A phenylalanine on a β-strand marks this site on the target, an HTH LytTR-type domain-containing protein from Lactococcus. Around it lie a tyrosine, a polar loop and a helix bearing aromatic and basic side chains. Every structure and binding effect described here is computed, and none has been measured.

Target sequence: MKLKKQIDPNIEEAEIVIVARRQEEFSAIVKEYHLEDLSSIDNEKLYLATNKGFEIVNIREILYLKSEKNYLDFHMTDGVIRVRSPLYFYEKKLALNFIKISRNTLVNFEQIRRLETDFVYGVLLYLGNEKLPVSRKYLANINKKLEEGAKK

Starting minibinder, 69 residues: HLAFSGDERIIEKLLDLLENRSDEFSLETISQIASHAMGIAARIPDPEKRRRYVERVARRYREILEANQ

Predicted complex (target, then binder):
Amino acid sequence: MKLKKQIDPNIEEAEIVIVARRQEEFSAIVKEYHLEDLSSIDNEKLYLATNKGFEIVNIREILYLKSEKNYLDFHMTDGVIRVRSPLYFYEKKLALNFIKISRNTLVNFEQIRRLETDFVYGVLLYLGNEKLPVSRKYLANINKKLEEGAKK
Amino acid sequence: HLAFSGDERIIEKLLDLLENRSDEFSLETISQIASHAMGIAARIPDPEKRRRYVERVARRYREILEANQ
């Protein structure tokens, strides 16, 4: 495996480029060097098994996930896609870009338009045309993500 | 070529669960298995092999849905 050094003062953030012959070689490199948090290149789409067949969604277009009983709802700008799945399955799969705001809700951090604090309702997140309350137990998740963004 | 790639070995195991052992699992688990299998199949580099696996996963999942209506 080759390592290539390039310093460019004009880039906005550092890059890791993996050039591999096969998908399994790429995956082995990601695992060996603990790059799973940076592997969003491979996770741009989800293939959701619904009660009518498969639906393909772009992860960046998901607003939030909400679980109800045996169902998990993927809230998109133009509708809702429902699957039979527990939320935790997607918590791990989407951990890079999504934050848990309550026991049953996982939000796309890049889709949050506004965060508001209110003495009556606590912290509210605005996504699409909706506002979602953040449970007190999960406020640390929001603060941690905001701190990561402030370091840019 | 006699050795499977890592992705092909994984998808064959998932398809075995869907095709031969689906009655051992809830529909919730079947949905998770099918979603995972489709994600792997769709990323297979060889277009002909990708098409075959995608069609196989989709067909089997539809059969399971129809059997549970």
């Amino acid at each position: 495996m080759k390592l290539k050094k390039q310093i460019d003062p004009n880039i906005e953030e550092a890059e890791i480029v993996i050039v591999a012959r096969r998908q399994e070689e790429f995956s082995a490199i990601v695992k060996e060097y603990h790059l799973e948090d940076l592997s969003s290149i491979d996770n741009e789409k989800l293939y959701l098994a619904t009660n009518k067949g498969f639906e393909i969604v772009n992860i960046r277009e998901i607003l939030y996930l909400k679980s109800e009983k045996n169902y998990l709802d993927f809230h998109m700008t133009d509708g809702v896609i429902r699957v039979r799945s527990p939320l935790y399955f997607y918590e791990k799969k989407l951990a890079l870009n999504f934050i848990k705001i309550s026991r049953n809700t996982l939000v796309n951090f890049e889709q949050i338009r506004r965060l508001e604090t209110d003495f009556v309702y606590g912290v509210l997140l605005y996504l699409g045309n909706e506002k979602l309350p953040v449970s007190r137990k999960y406020l640390a998740n929001i603060n941690k993500k905001l701190e990561e963004g402030a370091k840019k | 070529h006699l050795a499977f790639s890592g992705d092909e070995r994984i998808i064959e195991k998932l398809l075995d669960l869907l095709e031969n052992r689906s009655d051992e699992f809830s529909l919730e688990t079947i949905s998770q298995i099918a979603s995972h299998a489709m994600g792997i199949a769709a990323r297979i580099p060889d277009p002909e092999k990708r098409r075959r696996y995608v069609e196989r996963v989709a067909r089997r999942y539809r059969e399971i849905l129809e059997a549970n209506q």

The binder's second helix supplies most of the starting interface, running from target R84, past P86 and F89, to Y47. Its third helix lies against target F54, the strand phenylalanine, and the loop from T50 to G53. All substitutions are in the binder. Each variant is built on and compared with the current lead, initially the starting design.

H36D, in the second helix, is predicted to improve binding. The histidine only grazes target K93, whereas the aspartate forms a salt bridge with it. Binder S35 loses its hydrogen bond to the backbone of target A49, but pairing a carboxylate with the lysine apparently outweighs that cost. This variant becomes the current lead.

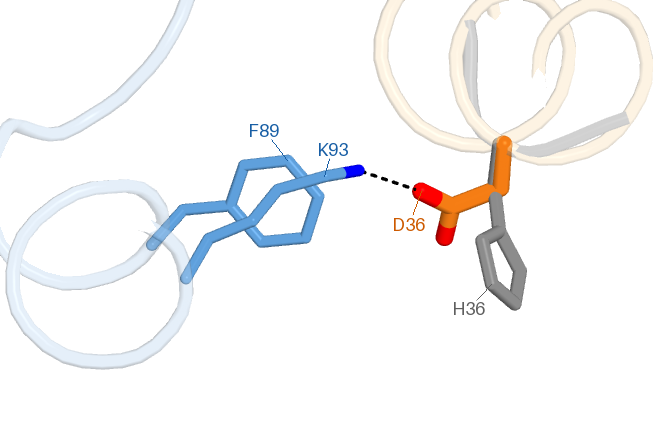
H36D near target F89 and K93, with the old binder laid onto the new pose, the old side chain gray, the new one orange and target residues blue. Each close-up shows one of several predicted models, with close polar atoms joined by dashes; the description keeps to bonds found in a majority of the models.

With A3R, in the loop near the N-terminus, predicted binding is essentially unchanged. The alanine has no lasting contact, while the arginine brushes target E15, V17 and I18, and binder L2 settles against target I18 and S39. These peripheral contacts seem to add little, and the substitution is not kept.

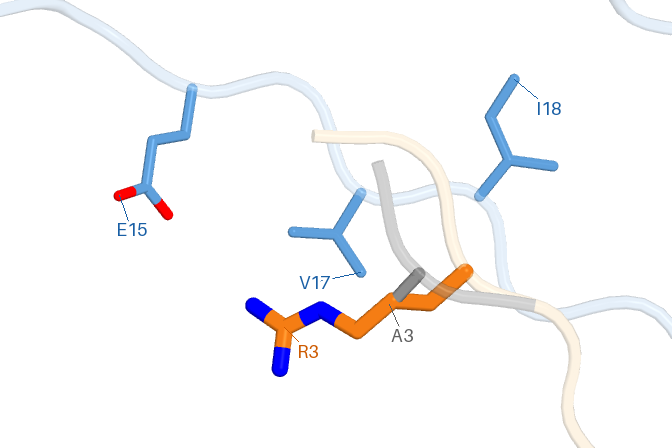
A3R with target E15, V17 and I18.

R43F, in the second helix, is computed to be unfavorable. The arginine lies at the edge of the interface, in light contact with target K45. Phenylalanine gives up both charge and side-chain hydrogen bonding, but the variant cannot be placed reliably on the target, so the cause is uncertain. R43 stays.

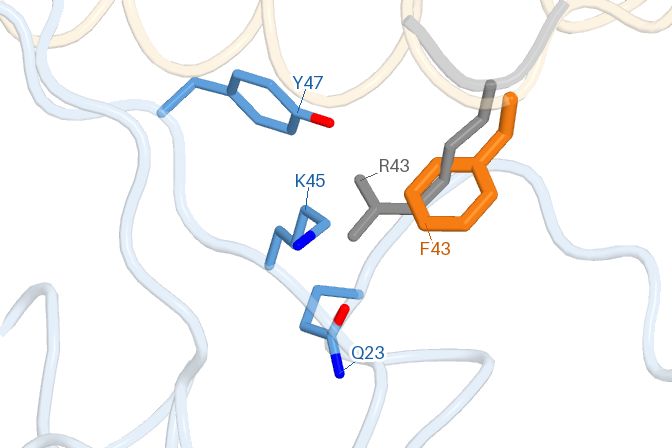
R43F laid onto the earlier design's pose, with target Q23, K45 and Y47.

A variant combining F4L, S35I and A42F is predicted to bind far more weakly. In the current lead, loop residue F4 has no regular partner, while in the second helix S35 hydrogen-bonds to the backbone of target Y47 and A42 rests against that tyrosine. Enlarging two small interface residues may crowd the helix off the target, but no dependable pose emerges and no single substitution can be blamed. None is kept.

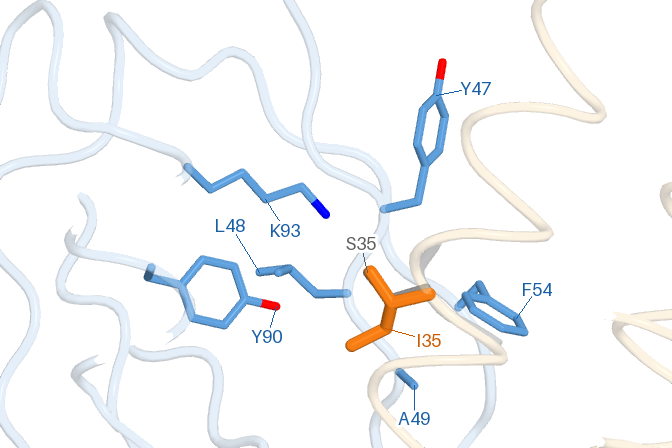
S35I amid target Y47, L48, A49, F54, Y90 and K93.

With Q32M, in the second helix, predicted binding is much stronger. The glutamine lies against target F89, and the methionine covers both F89 and P86. A flexible, nonpolar side chain probably suits these rings better than an amide does. Nearby, binder L27 gains contact with target R84 and binder S31 hydrogen-bonds to its backbone, while binder E28 loses contact with it. The substitution joins the current lead.

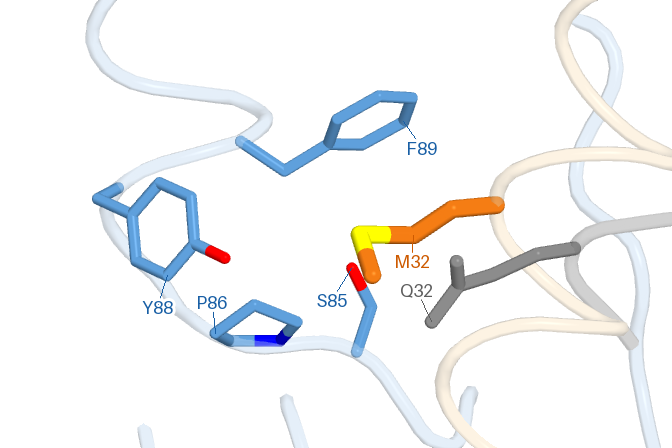
Q32M beside target S85, P86, Y88 and F89.

Together, E28I, M38E and L65A are predicted to impair binding severely. Beforehand, E28 and M38 in the second helix meet target S85 and P86, and target Y47 and F54, respectively; L65 in the third meets target N51 and K52. The variant has no trustworthy placement. A charge against aromatic rings and a shortened side chain at the loop are both plausible costs, but the effects cannot be separated. The current lead stands.

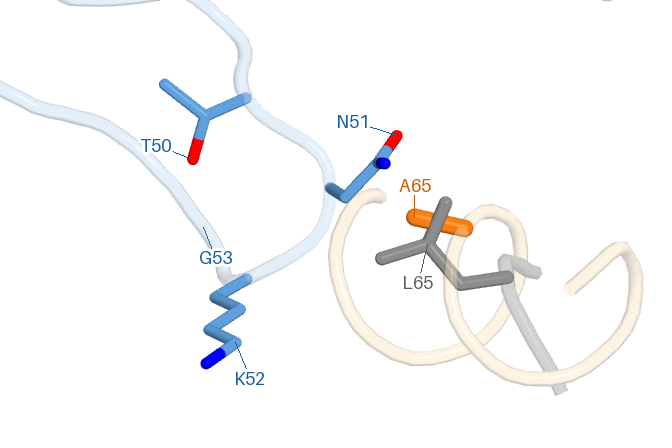
L65A with target T50, N51, K52 and G53.

The A34V variant, altered in the middle of the second helix, is predicted to bind far worse. The alanine sits against target F54; the valine meets target A49 instead, and the binder shifts. Binder V57 leaves target F54 and binder L65 leaves target K52, although binder E28 regains target R84. The branched side chain seems too large for this space, so alanine stays.

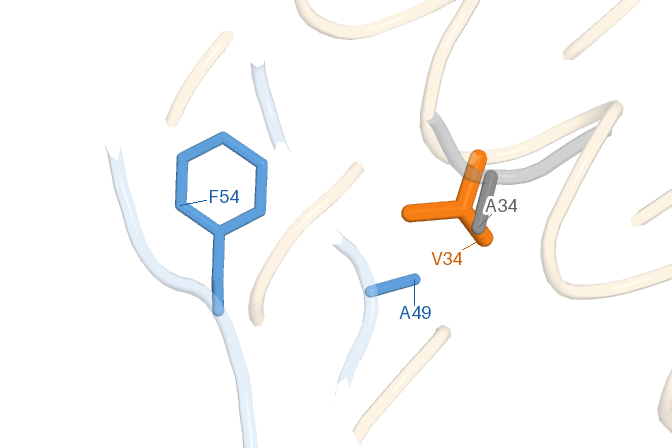
A34V with target A49 and F54.

Y61F, in the third helix, is computed to be strongly unfavorable. The tyrosine hydrogen-bonds to the backbone of target A49 and T50 and nestles against those residues, G53 and F54. Phenylalanine keeps only the packing with A49 and F54, and binder L65 loses target K52. Since only a hydroxyl is removed, that group probably fastens the helix to the target's loop. Y61 is retained.

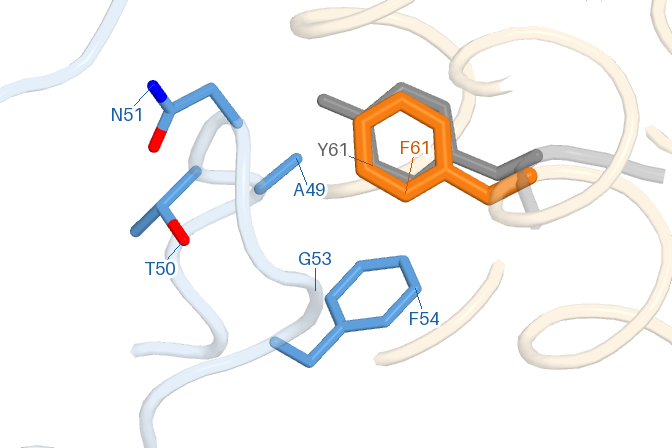
Y61F among target A49, T50, N51, G53 and F54.

D46K leaves predicted binding about where it is. Neither side chain makes sustained contact with the target from this binder loop, which likely explains why reversing the charge matters so little. The current lead is unchanged.

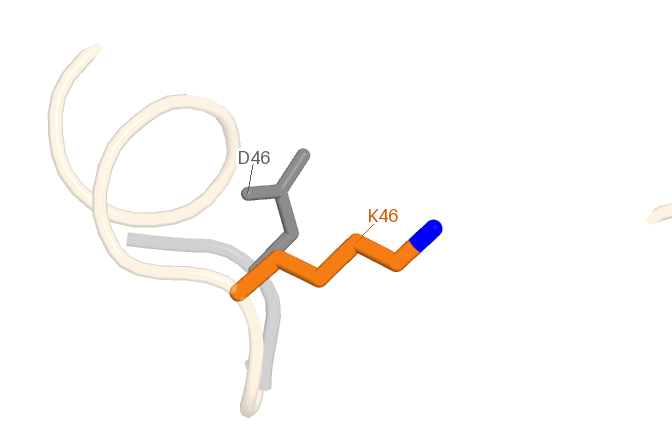
D46K, with no target residue near enough to be drawn.

Predicted binding is weaker with M32G. Where the methionine covers target P86 and F89, glycine hardly reaches F89. Along the same helix, binder E28 loses target P86 while picking up R84, and binder D36 loses target F89. Lost nonpolar contact is the likely cause, perhaps compounded by glycine's poor fit in helices. Methionine stays.

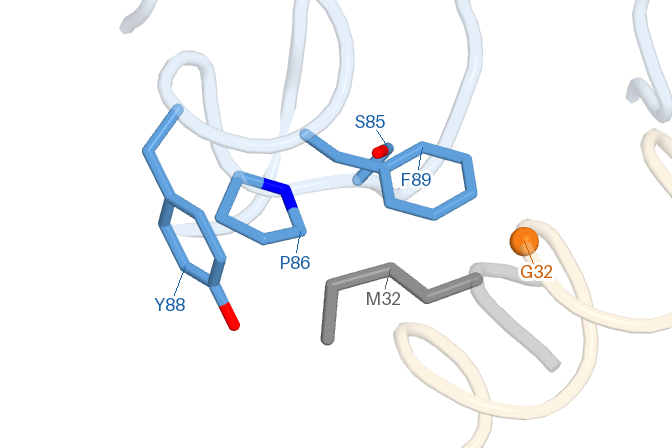
M32G with target S85, P86, Y88 and F89.

The E28T variant, changed early in the second helix, is predicted to bind more tightly. The glutamate lies along target S85 and P86, whereas the threonine leans on target R84. A compact side chain may fit better beside the arginine, though this exchange of contacts does not fully explain the gain. E28T is carried forward.

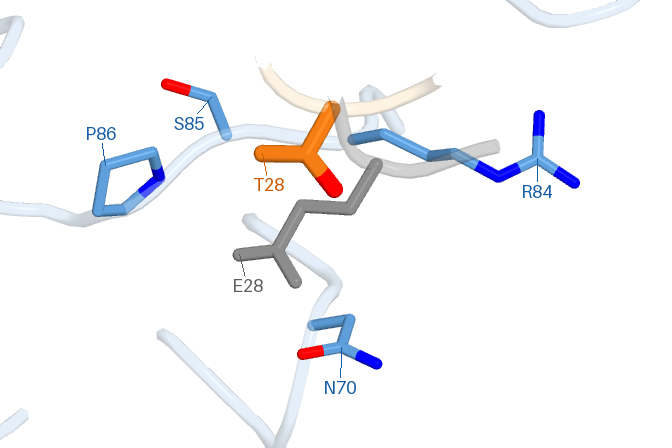
E28T near target N70, R84, S85 and P86.

L27K, one position earlier, is computed to be roughly neutral. The leucine now only skims target R84; the lysine lies more fully against it but brings two positive charges close together. Added contact and repulsion may cancel, and the substitution is set aside.

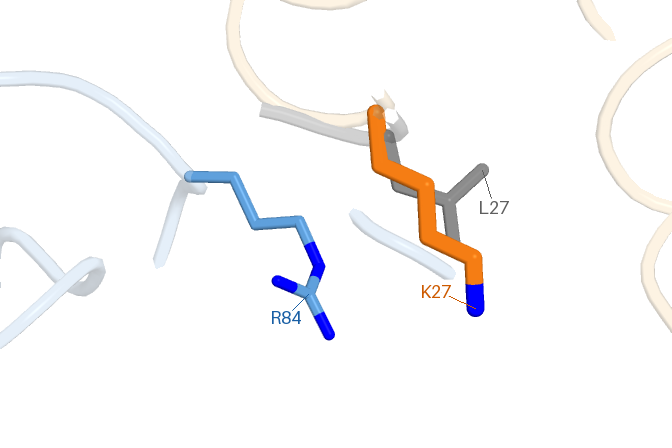
L27K beside target R84.

A58I, in the third helix, makes no clear difference to predicted binding. Isoleucine turns the alanine's marginal contact with target F54 into real packing. There seems to be room on this side of the ring but little reward for filling it, and A58 remains.

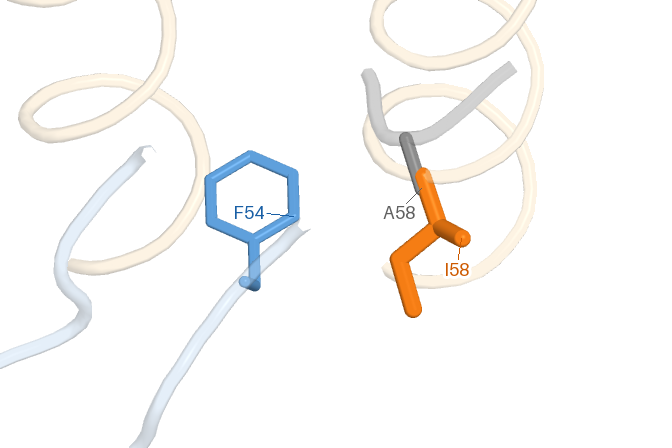
A58I beside target F54.

The combination of I11V, S35A and R62Q is predicted to bind better. Position 11, in the first helix, stays clear of the target. Position 35 trades its hydrogen bond to the backbone of target Y47 for nonpolar contact with target F89. In the third helix, Q62 lightly meets target K52 and G53, where R62 has no stable partner. Binder A34 eases away from target F54, and binder R43 loses a hydrogen bond to the backbone of target K45. The new alanine is a plausible contributor, but no variant isolates it. All three substitutions enter the current lead.

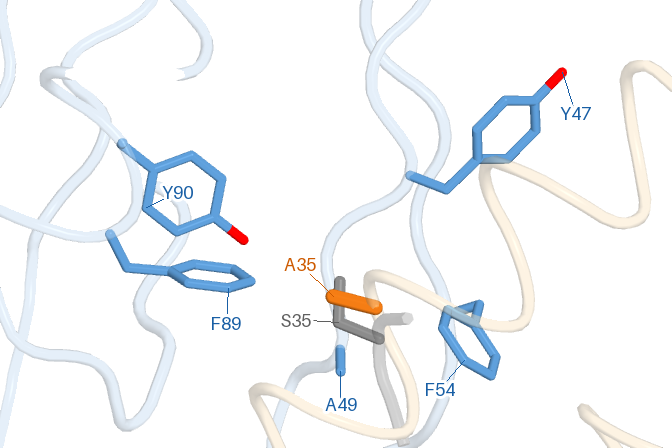
S35A amid target Y47, A49, F54, F89 and Y90.

G39I, in the second helix, is predicted to impair binding. The glycine is just within reach of target Y47; the isoleucine presses against target K93, and binder A34 regains target F54. Added contacts do not explain a loss, though bulk beside the lysine that pairs with binder D36 may be awkward. Glycine is kept.

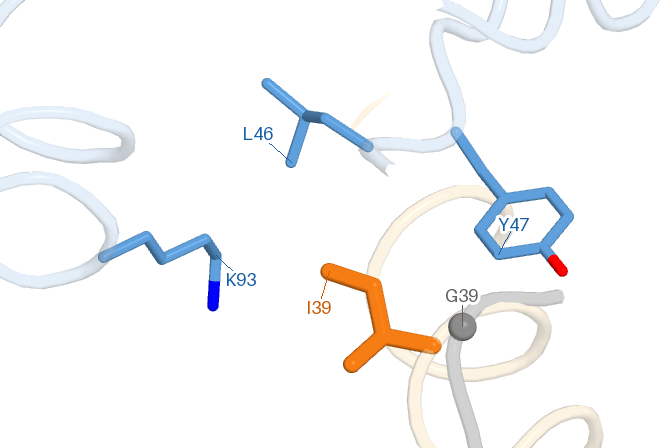
G39I with target L46, Y47 and K93.

With L65I, late in the third helix, predicted binding holds steady. Both isomers rest against target N51 and K52, suggesting that this loop is indifferent to where the side chain branches. The current lead keeps leucine.

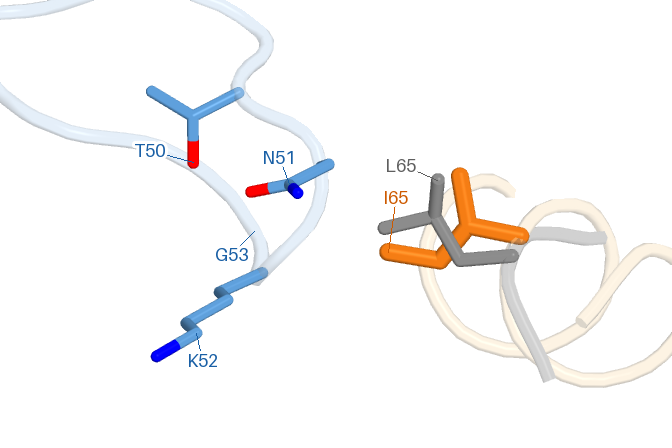
L65I along target T50, N51, K52 and G53.

The Q62V variant is predicted to bind about as well as the current lead. Polar glutamine and nonpolar valine both make only glancing contact with target K52 and G53, so this third-helix position appears to contribute little directly. Q62 stays.

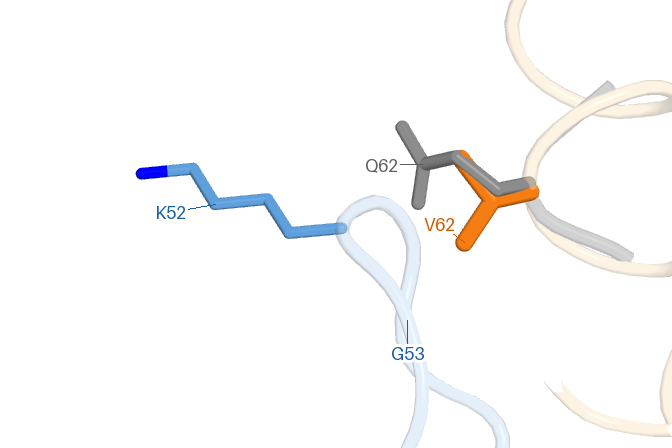
Q62V near target K52 and G53.

A34V, now made alongside T28 and A35, is computed to be highly unfavorable. The alanine sits lightly against target A49 and F54, and the valine bears on A49. Binder V57 again loses target F54, and binder Y61 loses its hydrogen bond to the backbone of target A49. A hydrogen bond from binder S31 to the backbone of target R84 and contact between binder A58 and target F54 do not compensate. Crowding is again the likely cause, and the variant is dropped.

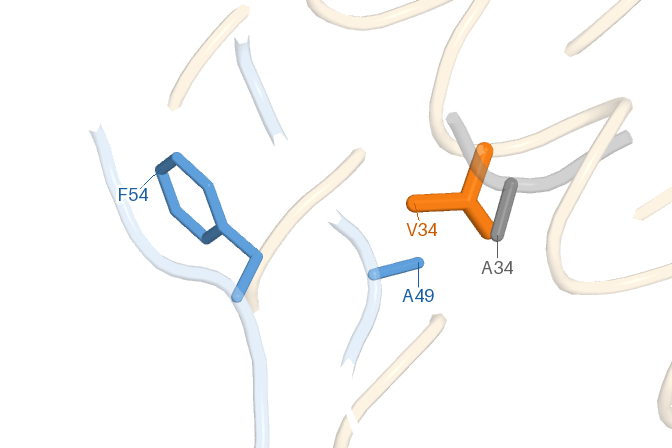
A34V shown with target A49 and F54.

L27M has no appreciable effect on predicted binding. Like leucine, methionine only grazes target R84 from this end of the second helix, so the interface is much the same. The substitution is not adopted.

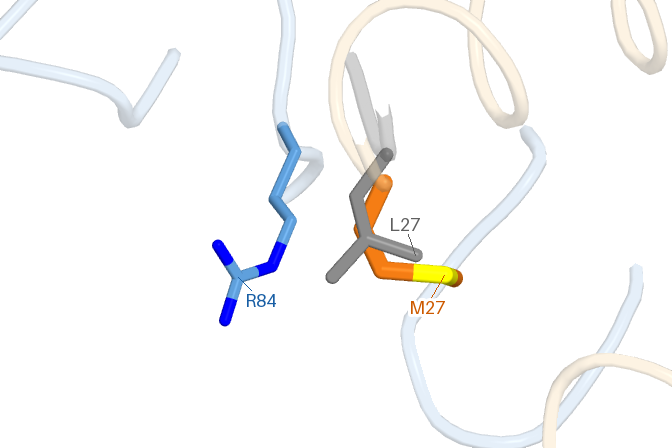
L27M next to target R84.

The best design overall carries I11V, E28T, Q32M, S35A, H36D and R62Q. It is predicted to bind far more tightly than the starting design, and its interface is modelled with confidence.

Final sequence: HLAFSGDERIVEKLLDLLENRSDEFSLTTISMIAADAMGIAARIPDPEKRRRYVERVARRYQEILEANQ

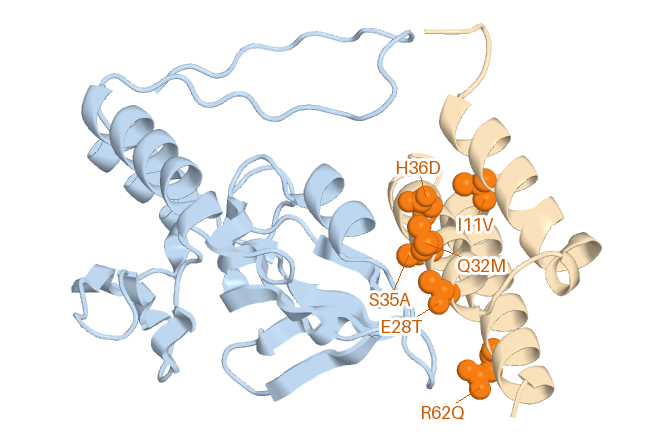
The whole final complex, with the target pale blue, the binder pale orange and side chains that differ from the start as orange spheres.

The predictions favor a binder that covers the target's aromatic residues with nonpolar side chains and adds well-placed polar anchors. On the second helix, that means methionine at 32 over target P86 and F89, aspartate at 36 paired with target K93, and threonine at 28 against target R84, which binder S31 also meets. Alanine at 35 fits against target F89, though its own contribution is unresolved. Binder M38 spans target Y47 and F54, with binder A42 on the former and V57 on the latter. On the third helix, the predictions favor tyrosine at 61, whose hydroxyl can bond to the backbone of target A49 and T50, and accept leucine or isoleucine at 65.

For predicted binding, the clearest things to avoid are valine in place of the small alanine at 34 and loss of the hydroxyl at 61. Glycine at 32, isoleucine at 39 and phenylalanine at 43 are also disfavored, while bulk at 35 and 42 and a charge at 38 are suspect only from combined substitutions. The substitutions tried alone at binder positions 3, 27, 46, 58 and 62 change little, even where they add contact with the target.